A nanobody against indole-3-glycerol phosphate synthase

A threonine on a surface helix of indole-3-glycerol phosphate synthase, a tryptophan biosynthesis enzyme taken here from Clostridia, sits in the middle of the site this nanobody covers. It offers a methyl group to pack against and a hydroxyl to hydrogen bond with. All structures and binding effects described here are computed, not measured.

Target sequence: MILDEIVKAKRPQLELEKQNMPLTKIIEECSGKVTRDFKKVLGKEEISIIAEIKKASPSKGIIVEDFDPVGIAKIYESIDIDAVSVLTEKNFFKGSDKYISKVKGVNSKPILRKDFIIDTYQIYQSKFIGADAILLITAILKDKLKDYYNLAQSIGLQCLVEVHDEEELEIALEAGCSIVGINNRNLKDFTEDLKNTERIIKKIPEKVLVVSESAIKAPEDIRYLKELGVNAVLIGETFMRNIKDEYKLRDFIKQSKF

Starting nanobody: EVQLLESGGGEVQPGGSLRLSCAASGFTVSTTDMSWYRQAPGKQREWVSHISRDGTISYAESVKGRFTISRDNAKNTLYLQMSSLRAEDTAVYYCARLNVVNLIPTLVWGQGTLVTVKP

Co-folded model of the target and the binder:
Amino acid sequence: MILDEIVKAKRPQLELEKQNMPLTKIIEECSGKVTRDFKKVLGKEEISIIAEIKKASPSKGIIVEDFDPVGIAKIYESIDIDAVSVLTEKNFFKGSDKYISKVKGVNSKPILRKDFIIDTYQIYQSKFIGADAILLITAILKDKLKDYYNLAQSIGLQCLVEVHDEEELEIALEAGCSIVGINNRNLKDFTEDLKNTERIIKKIPEKVLVVSESAIKAPEDIRYLKELGVNAVLIGETFMRNIKDEYKLRDFIKQSKF
Amino acid sequence: EVQLLESGGGEVQPGGSLRLSCAASGFTVSTTDMSWYRQAPGKQREWVSHISRDGTISYAESVKGRFTISRDNAKNTLYLQMSSLRAEDTAVYYCARLNVVNLIPTLVWGQGTLVTVKP
Repeated sequence: MILDEIVKAKRPQLELEKQNMPLTKIIEECSGKVTRDFKKVLGKEEISIIAEIKKASPSKGIIVEDFDPVGIAKIYESIDIDAVSVLTEKNFFKGSDKYISKVKGVNSKPILRKDFIIDTYQIYQSKFIGADAILLITAILKDKLKDYYNLAQSIGLQCLVEVHDEEELEIALEAGCSIVGINNRNLKDFTEDLKNTERIIKKIPEKVLVVSESAIKAPEDIRYLKELGVNAVLIGETFMRNIKDEYKLRDFIKQSKF
Repeated sequence: EVQLLESGGGEVQPGGSLRLSCAASGFTVSTTDMSWYRQAPGKQREWVSHISRDGTISYAESVKGRFTISRDNAKNTLYLQMSSLRAEDTAVYYCARLNVVNLIPTLVWGQGTLVTVKP
């Protein structure tokens, strides 16, 4: 499964990161950092849009050859999106931790760090590099999810907690998560189905904010998801493939927000 | 009670050497990450060096090649061997212990020891 390969590759990278930026160094830096309110922008009456900055993915390969995260962040500042998701995973997504601060320098929206958190060090690392929110993947963390969630909360990081099925949803709800992301992509075969959101959202309490991830290609998809009770959508590939055509992006957003 | 007591500071000429010691009590130095910090007059405290529980060591670029962190488990003591000292190294040096309770890390500090490198 692709998650296992990503986790396997992350472990030695993380050991090098810890050597270069040990926890004893970064603790002092984290206490003074203030975050933008990620949860607040998702609780609106109209659908909220989390726009992703992503060069590549395991299922799609290179999406944007001429990748300029600062330029993309400037475009996202000028259009009606609510938060920015930034890939920082190096090997499979061609991301970088350095993109967080660069994006934050030119974009006023809350920044979600999209990476694969497998070690509590990365929670402090996320705060240190300037993220406002982090991704916690239930399929990776399992019985550790509650501890990781509580740690993130304790240092002022909000969390998007990703689930793929009802079993993972139960773990997330038992941990007390207030923002749940439903991933419409099957991680074993990369098939995509928006009906995964329909199946899972029925079991989510109304007070929990719901984000639908992957497989969003047209404003009609967003209309369908909003009618199900989804609060926000996370859009990557669709925006990245059209990033040079701001008219298409503005039109997509206009048709989506109602 | 956890305590960290630094010693070994003093005045030294440029190019000289000093060894700082941090005697620990209330815990065993090999069971946690340990670090040295320093604070020059009028400046913020800065990280100098780190040794992890498993013995992994790292240094700030400004001291790499000149300073050596080590520990003696039998004496429950952390050391900082400083050589090729420069005026810029003048500071109060602090020993720090990583303390983790319910996944929340904090640093526990010693009192500090003054190192003065004469201009």

Numbering is sequential along each chain, with no antibody scheme applied. The threonine is target T24, and binder residues S35, Y37, H50 and L107 surround it. In the binder's framework, W47 lies against target P22 and K25, and W109 against target E28. CDR3 reaches across to target T120, Y124 and D147. Each trial modifies the baseline, meaning the best design so far.

In trial 1, the binder is altered by D33->Y in CDR1, and its predicted grip loosens greatly. The aspartate only grazes target T24, and the tyrosine variant cannot be placed reliably. A bulky ring may not fit so near the center of the site.

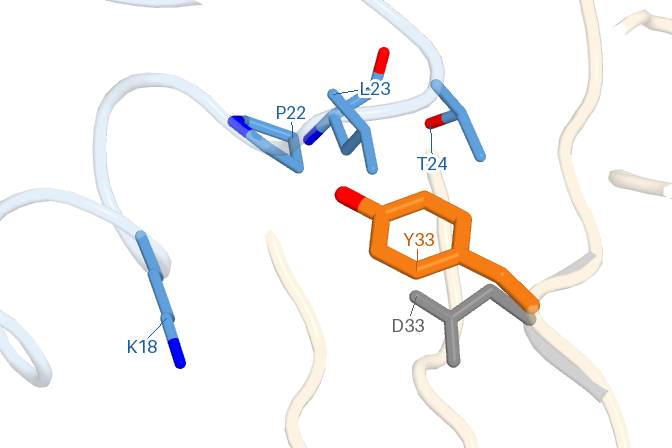
D33->Y laid onto the earlier pose near target K18, P22, L23 and T24, with the old side chain gray, the new one orange and target residues blue. The close-ups each come from a single predicted structure, whose polar contacts are dashed; a bond that most other predictions lack is treated as absent in the text.

In trial 2, predicted affinity for the L103->H variant stays about the same. This CDR3 leucine rests against target T120 and D147, which histidine hardly reaches. That side-chain packing seems to contribute little, and the baseline keeps its leucine.

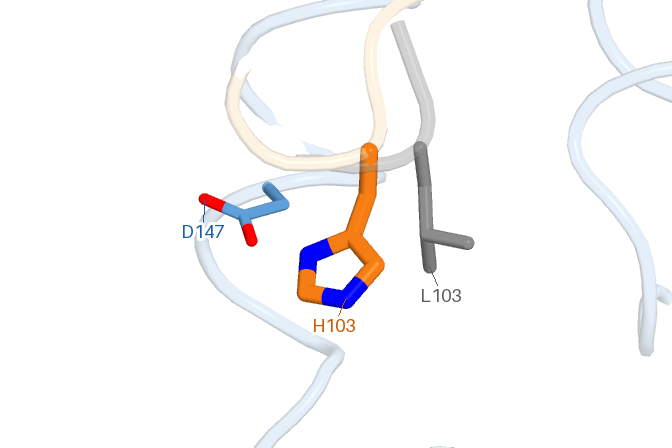
L103->H beside target D147, with the old binder laid onto the new pose.

In trial 3, L107->A in CDR3 yields a binder expected to grip less firmly than the baseline. Leucine presses on target T24, whereas alanine just brushes target I27 in a different binding pose. Shortening the side chain probably removes a nonpolar support that helps seat the binder.

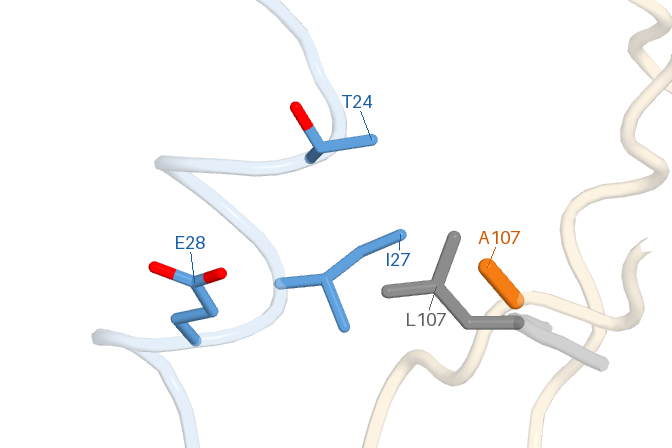
L107->A with target T24, I27 and E28.

In trial 4, modelled binding with L107->S worsens sharply. The leucine covering target T24 gives way to a small polar group, and no dependable arrangement emerges. As with alanine, the likely problem is lost hydrophobic bulk, perhaps compounded by the cost of burying a hydroxyl.

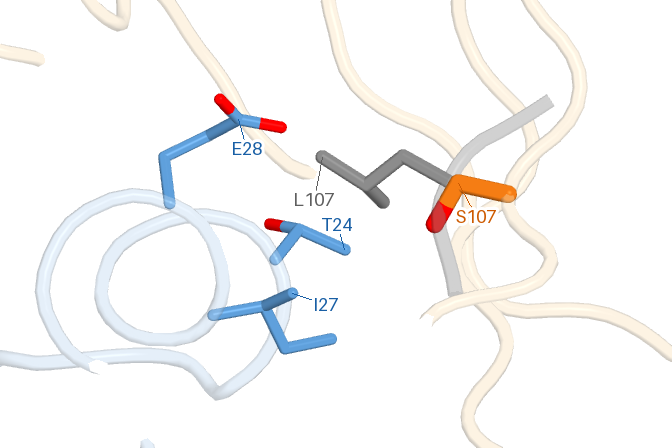
L107->S laid onto the earlier pose, with target T24, I27 and E28.

In trial 5, with T56->S and S58->A in CDR2, the computed affinity rises. Binder position 56 eases away from target Q19, while position 58 goes from skimming target Q19 and P22 to packing against P22. Alanine's methyl plausibly suits the nonpolar proline ring, although the trial does not separate the two replacements. Both enter the baseline.

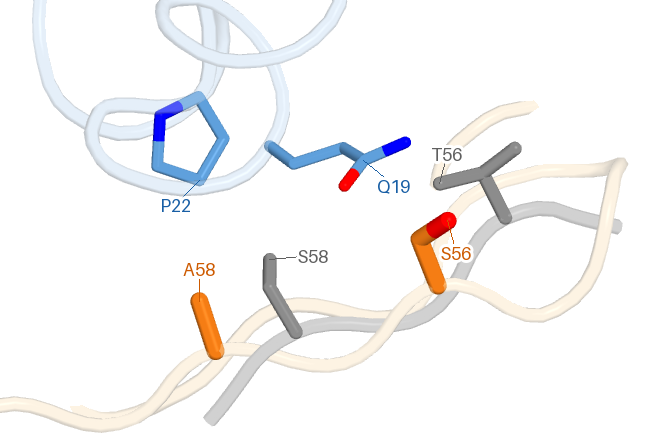
T56->S and S58->A with target Q19 and P22.

According to the prediction for trial 6, I104->Q with L107->H makes the binder far worse at holding the target. In the baseline's CDR3, I104 lightly touches target Y124 and L151, and L107 lies against target T24 and I27. The variant has no trustworthy placement. Losing the leucine is a reasonable suspect given the earlier trials, but glutamine may share the blame.

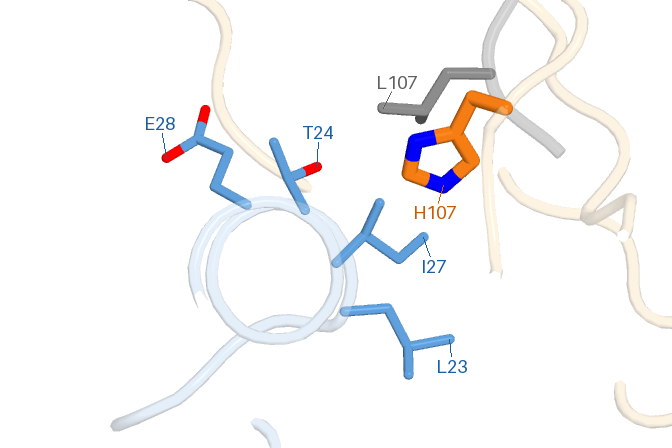
L107->H with target L23, T24, I27 and E28.

In trial 7, the binder is altered by I104->R alone, which tightens its predicted grip. Isoleucine makes only glancing contact with target Y124 and L151, while arginine hydrogen bonds to target S154. Its length and polar tip appear to reach a partner that isoleucine cannot use. R104 joins the baseline.

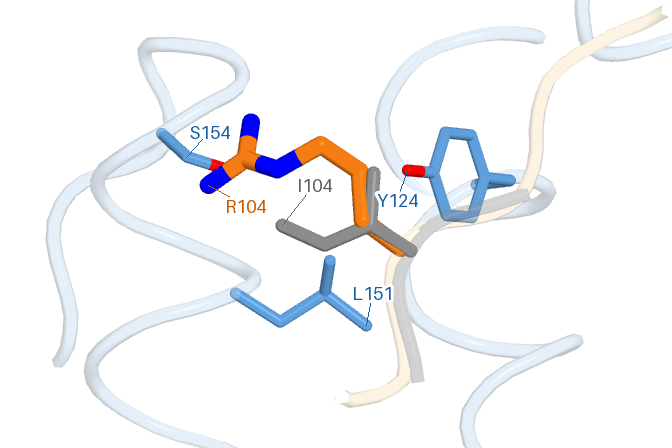
I104->R with target Y124, L151 and S154.

In trial 8, predicted affinity for the H50->L variant goes down steeply. The CDR2 histidine packs against target P22 and T24 and hydrogen bonds to the latter, while leucine keeps only the proline contact. Nearby, binder S35 trades packing for a hydrogen bond to target T24, and binder W47 and L98 close in on that threonine. Binder L107 loses its packing there, as does A58 at target P22. The rearrangement apparently cannot make up for a ring that both packs and bonds.

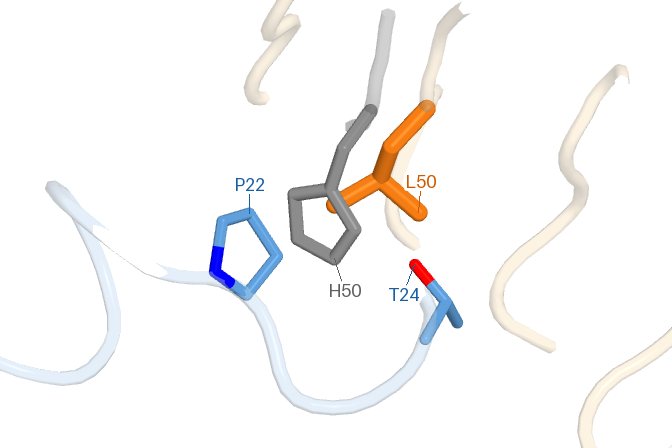
H50->L with target P22 and T24.

In trial 9, P105->L in CDR3 yields a binder modelled to grip less firmly than the baseline. Proline nestles among target L23, I27 and Y124. With leucine the binder docks differently, and this residue meets target E5, K8 and F92, its backbone hydrogen bonding to that glutamate. The original niche may be too tight for leucine.

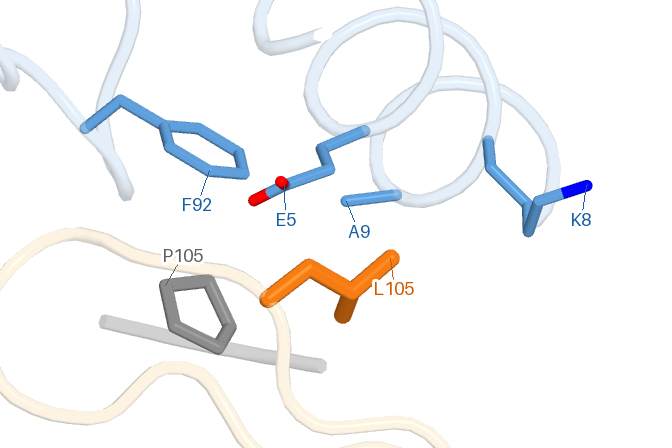
P105->L with target E5, K8, A9 and F92, the old binder laid onto the new pose.

In trial 10, computed binding with L98->I and L107->T worsens greatly. In the baseline's CDR3, L98 skirts target L23, T24 and I27, while L107 sits against the threonine. The variant's position is too uncertain to interpret. Both new side chains branch close to the backbone and may fit poorly, but their effects cannot be told apart.

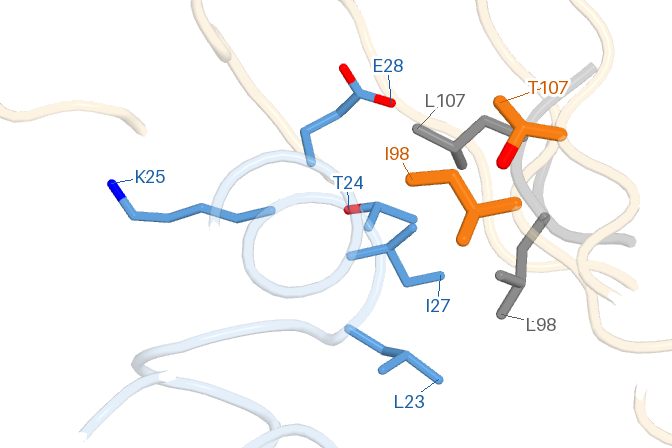
L98->I and L107->T laid onto the earlier pose, with target L23, T24, K25, I27 and E28.

In trial 11, with P105->A, the predicted affinity rises. Alanine gives up proline's contact with target L23, keeps those with target I27 and Y124, and adds a backbone hydrogen bond to that tyrosine. Binder L103 also gains packing on target T120, and binder R104 on target S154. Replacing proline frees a backbone NH and relaxes the loop's geometry, which may help provided the side chain stays small, unlike leucine. A105 is carried forward.

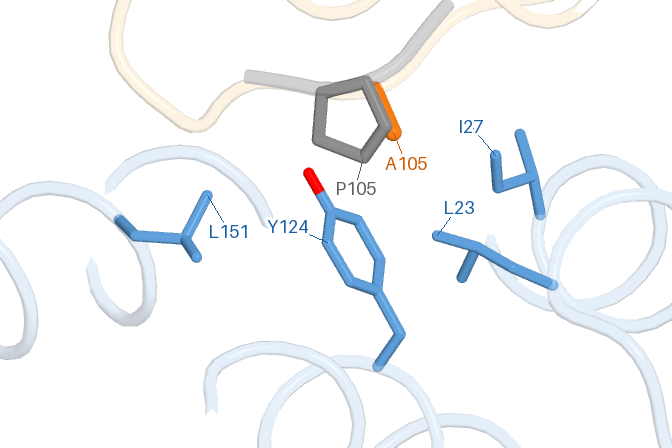
P105->A with target L23, I27, Y124 and L151.

According to the prediction for trial 12, S56->H leaves the binder about as good at holding the target as before. Histidine lies against target Q19, which serine scarcely reaches. Extra contact with a flexible polar side chain at the edge of the site seems to be worth little, and serine stays.

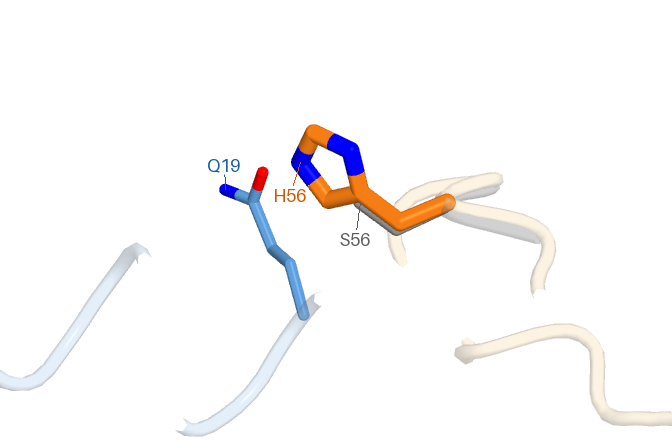
S56->H with target Q19.

In trial 13, the binder is altered by R104->N and T106->I in CDR3, and its modelled grip loosens greatly. Arginine's bond to target S154 disappears, along with threonine's faint contact with target I27. In a different pose, the asparagine meets target P58 and the isoleucine grazes target F92. Asparagine may be too short to stand in for arginine, though either replacement could be responsible.

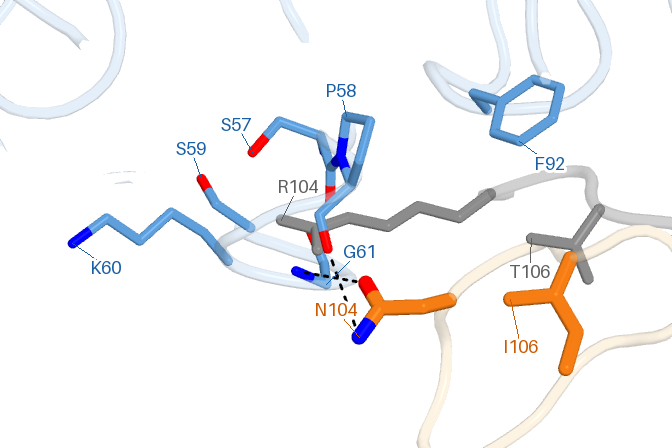
R104->N and T106->I with target S57 through G61 and F92, the old binder laid onto the new pose.

In trial 14, predicted affinity for the T106->M variant goes down sharply. The pose shifts, and a light touch on target I27 becomes an equally light one on target S31 and G32. Such slight contacts do not explain so large a loss.

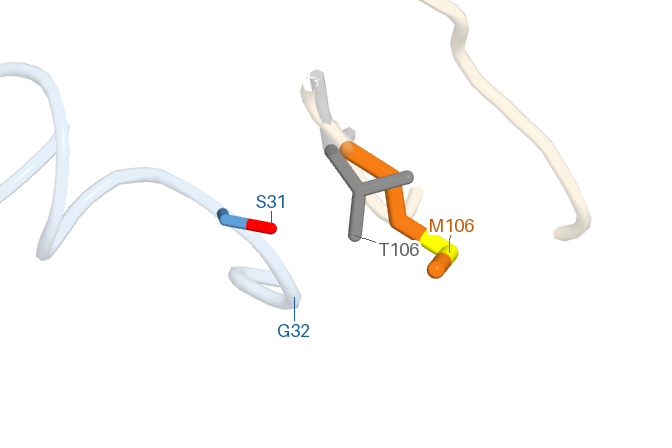
T106->M with target S31 and G32, the old binder laid onto the new pose.

In trial 15, T106->N yields a binder expected to grip about as firmly as the baseline. Asparagine brushes target I27 just as threonine does, although binder A105 loses its packing there. Set beside the methionine and isoleucine variants, this suggests that the loop prefers a compact polar residue here. Threonine is retained.

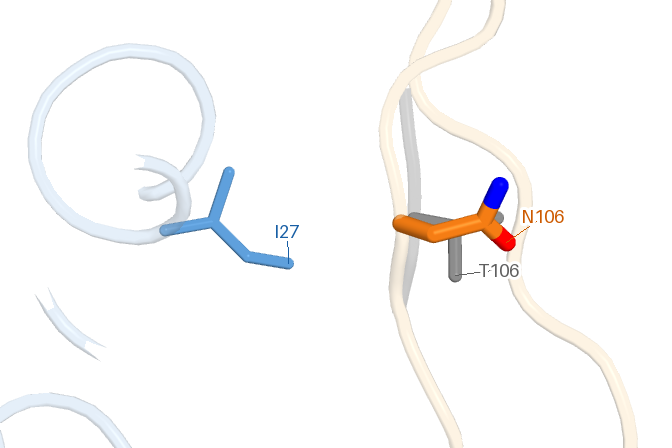
T106->N with target I27.

In trial 16, modelled binding with H50->W and L103->M worsens. Tryptophan spreads over target Q19, P22 and T24 but lacks histidine's hydrogen bond. Binder S35 and W47 now bond to target T24, and binder A58 loses its packing on target P22. Methionine keeps the backbone bond to target Y124 that leucine makes in this baseline, and stays against target D147 while exchanging target T120 for Y148. The missing histidine bond echoes trial 8, though methionine's part is not isolated.

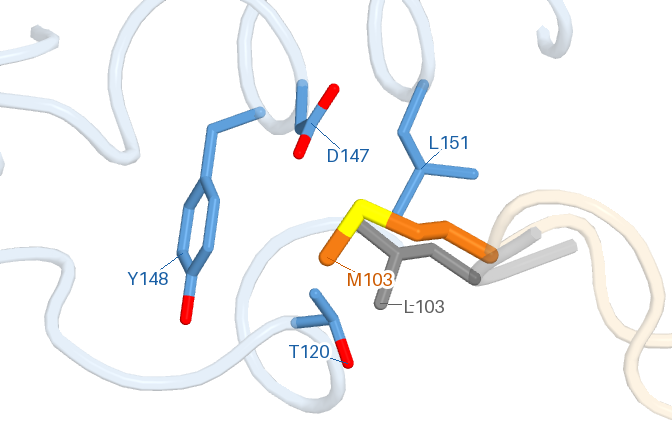
L103->M with target T120, D147, Y148 and L151.

In trial 17, with S56->P and L103->V, the computed affinity stays about where it was. Proline makes fuller contact with target Q19 than serine does. Valine keeps target T120 and D147 and adds target L151, but loses the backbone bond to target Y124. Binder R104 and A105 also give up packing on target S154 and I27, respectively. Gains and losses may cancel, and neither replacement is kept.

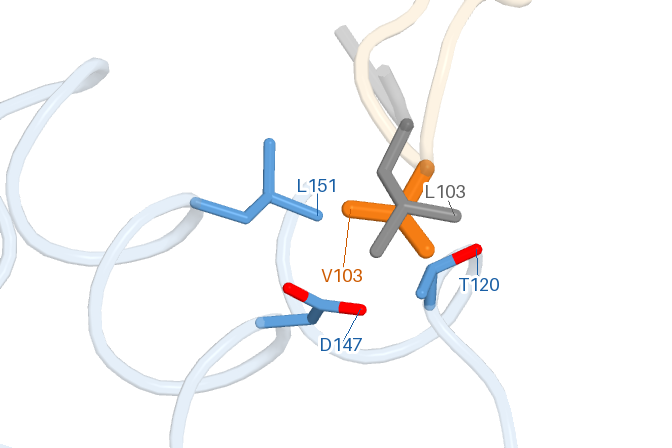
L103->V with target T120, D147 and L151.

The best design overall is the one from trial 11, carrying T56->S, S58->A, I104->R and P105->A. It is predicted to bind far better than the starting nanobody, and its interface is modelled with confidence.

Final nanobody: EVQLLESGGGEVQPGGSLRLSCAASGFTVSTTDMSWYRQAPGKQREWVSHISRDGSIAYAESVKGRFTISRDNAKNTLYLQMSSLRAEDTAVYYCARLNVVNLRATLVWGQGTLVTVKP

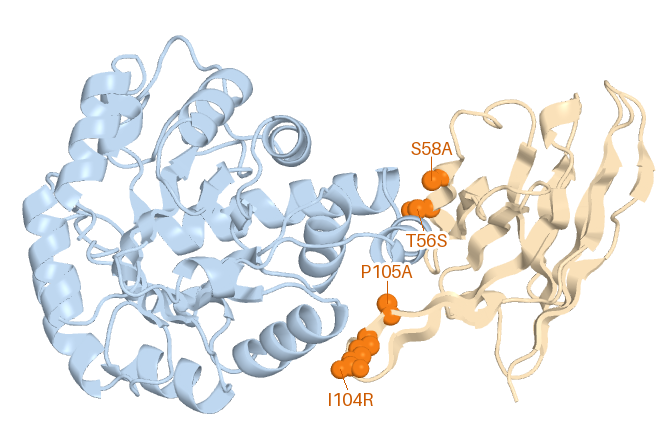
The whole final complex, with the target pale blue, the binder pale orange and the side chains that differ from the start as orange spheres.

The predictions favor a binder that encloses target T24, with histidine at binder position 50 to pack and hydrogen bond, and leucine at 107 for nonpolar cover. Binder S35, Y37, W47 and W109 complete the contact with that helix, though no trial tests them. In CDR3, they favor arginine at 104 to reach target S154, alanine at 105 with its backbone bonded to target Y124, and a compact polar residue at 106. In CDR2, alanine at 58 against target P22 is favored as part of a pair with serine at 56. Binder positions 56 and 103 appear to tolerate several side chains. The replacements to avoid, as modelled, are tyrosine at 33, those that sacrifice the hydrogen bond at 50, leucine at 105, larger nonpolar residues at 106, and small or polar ones at 107.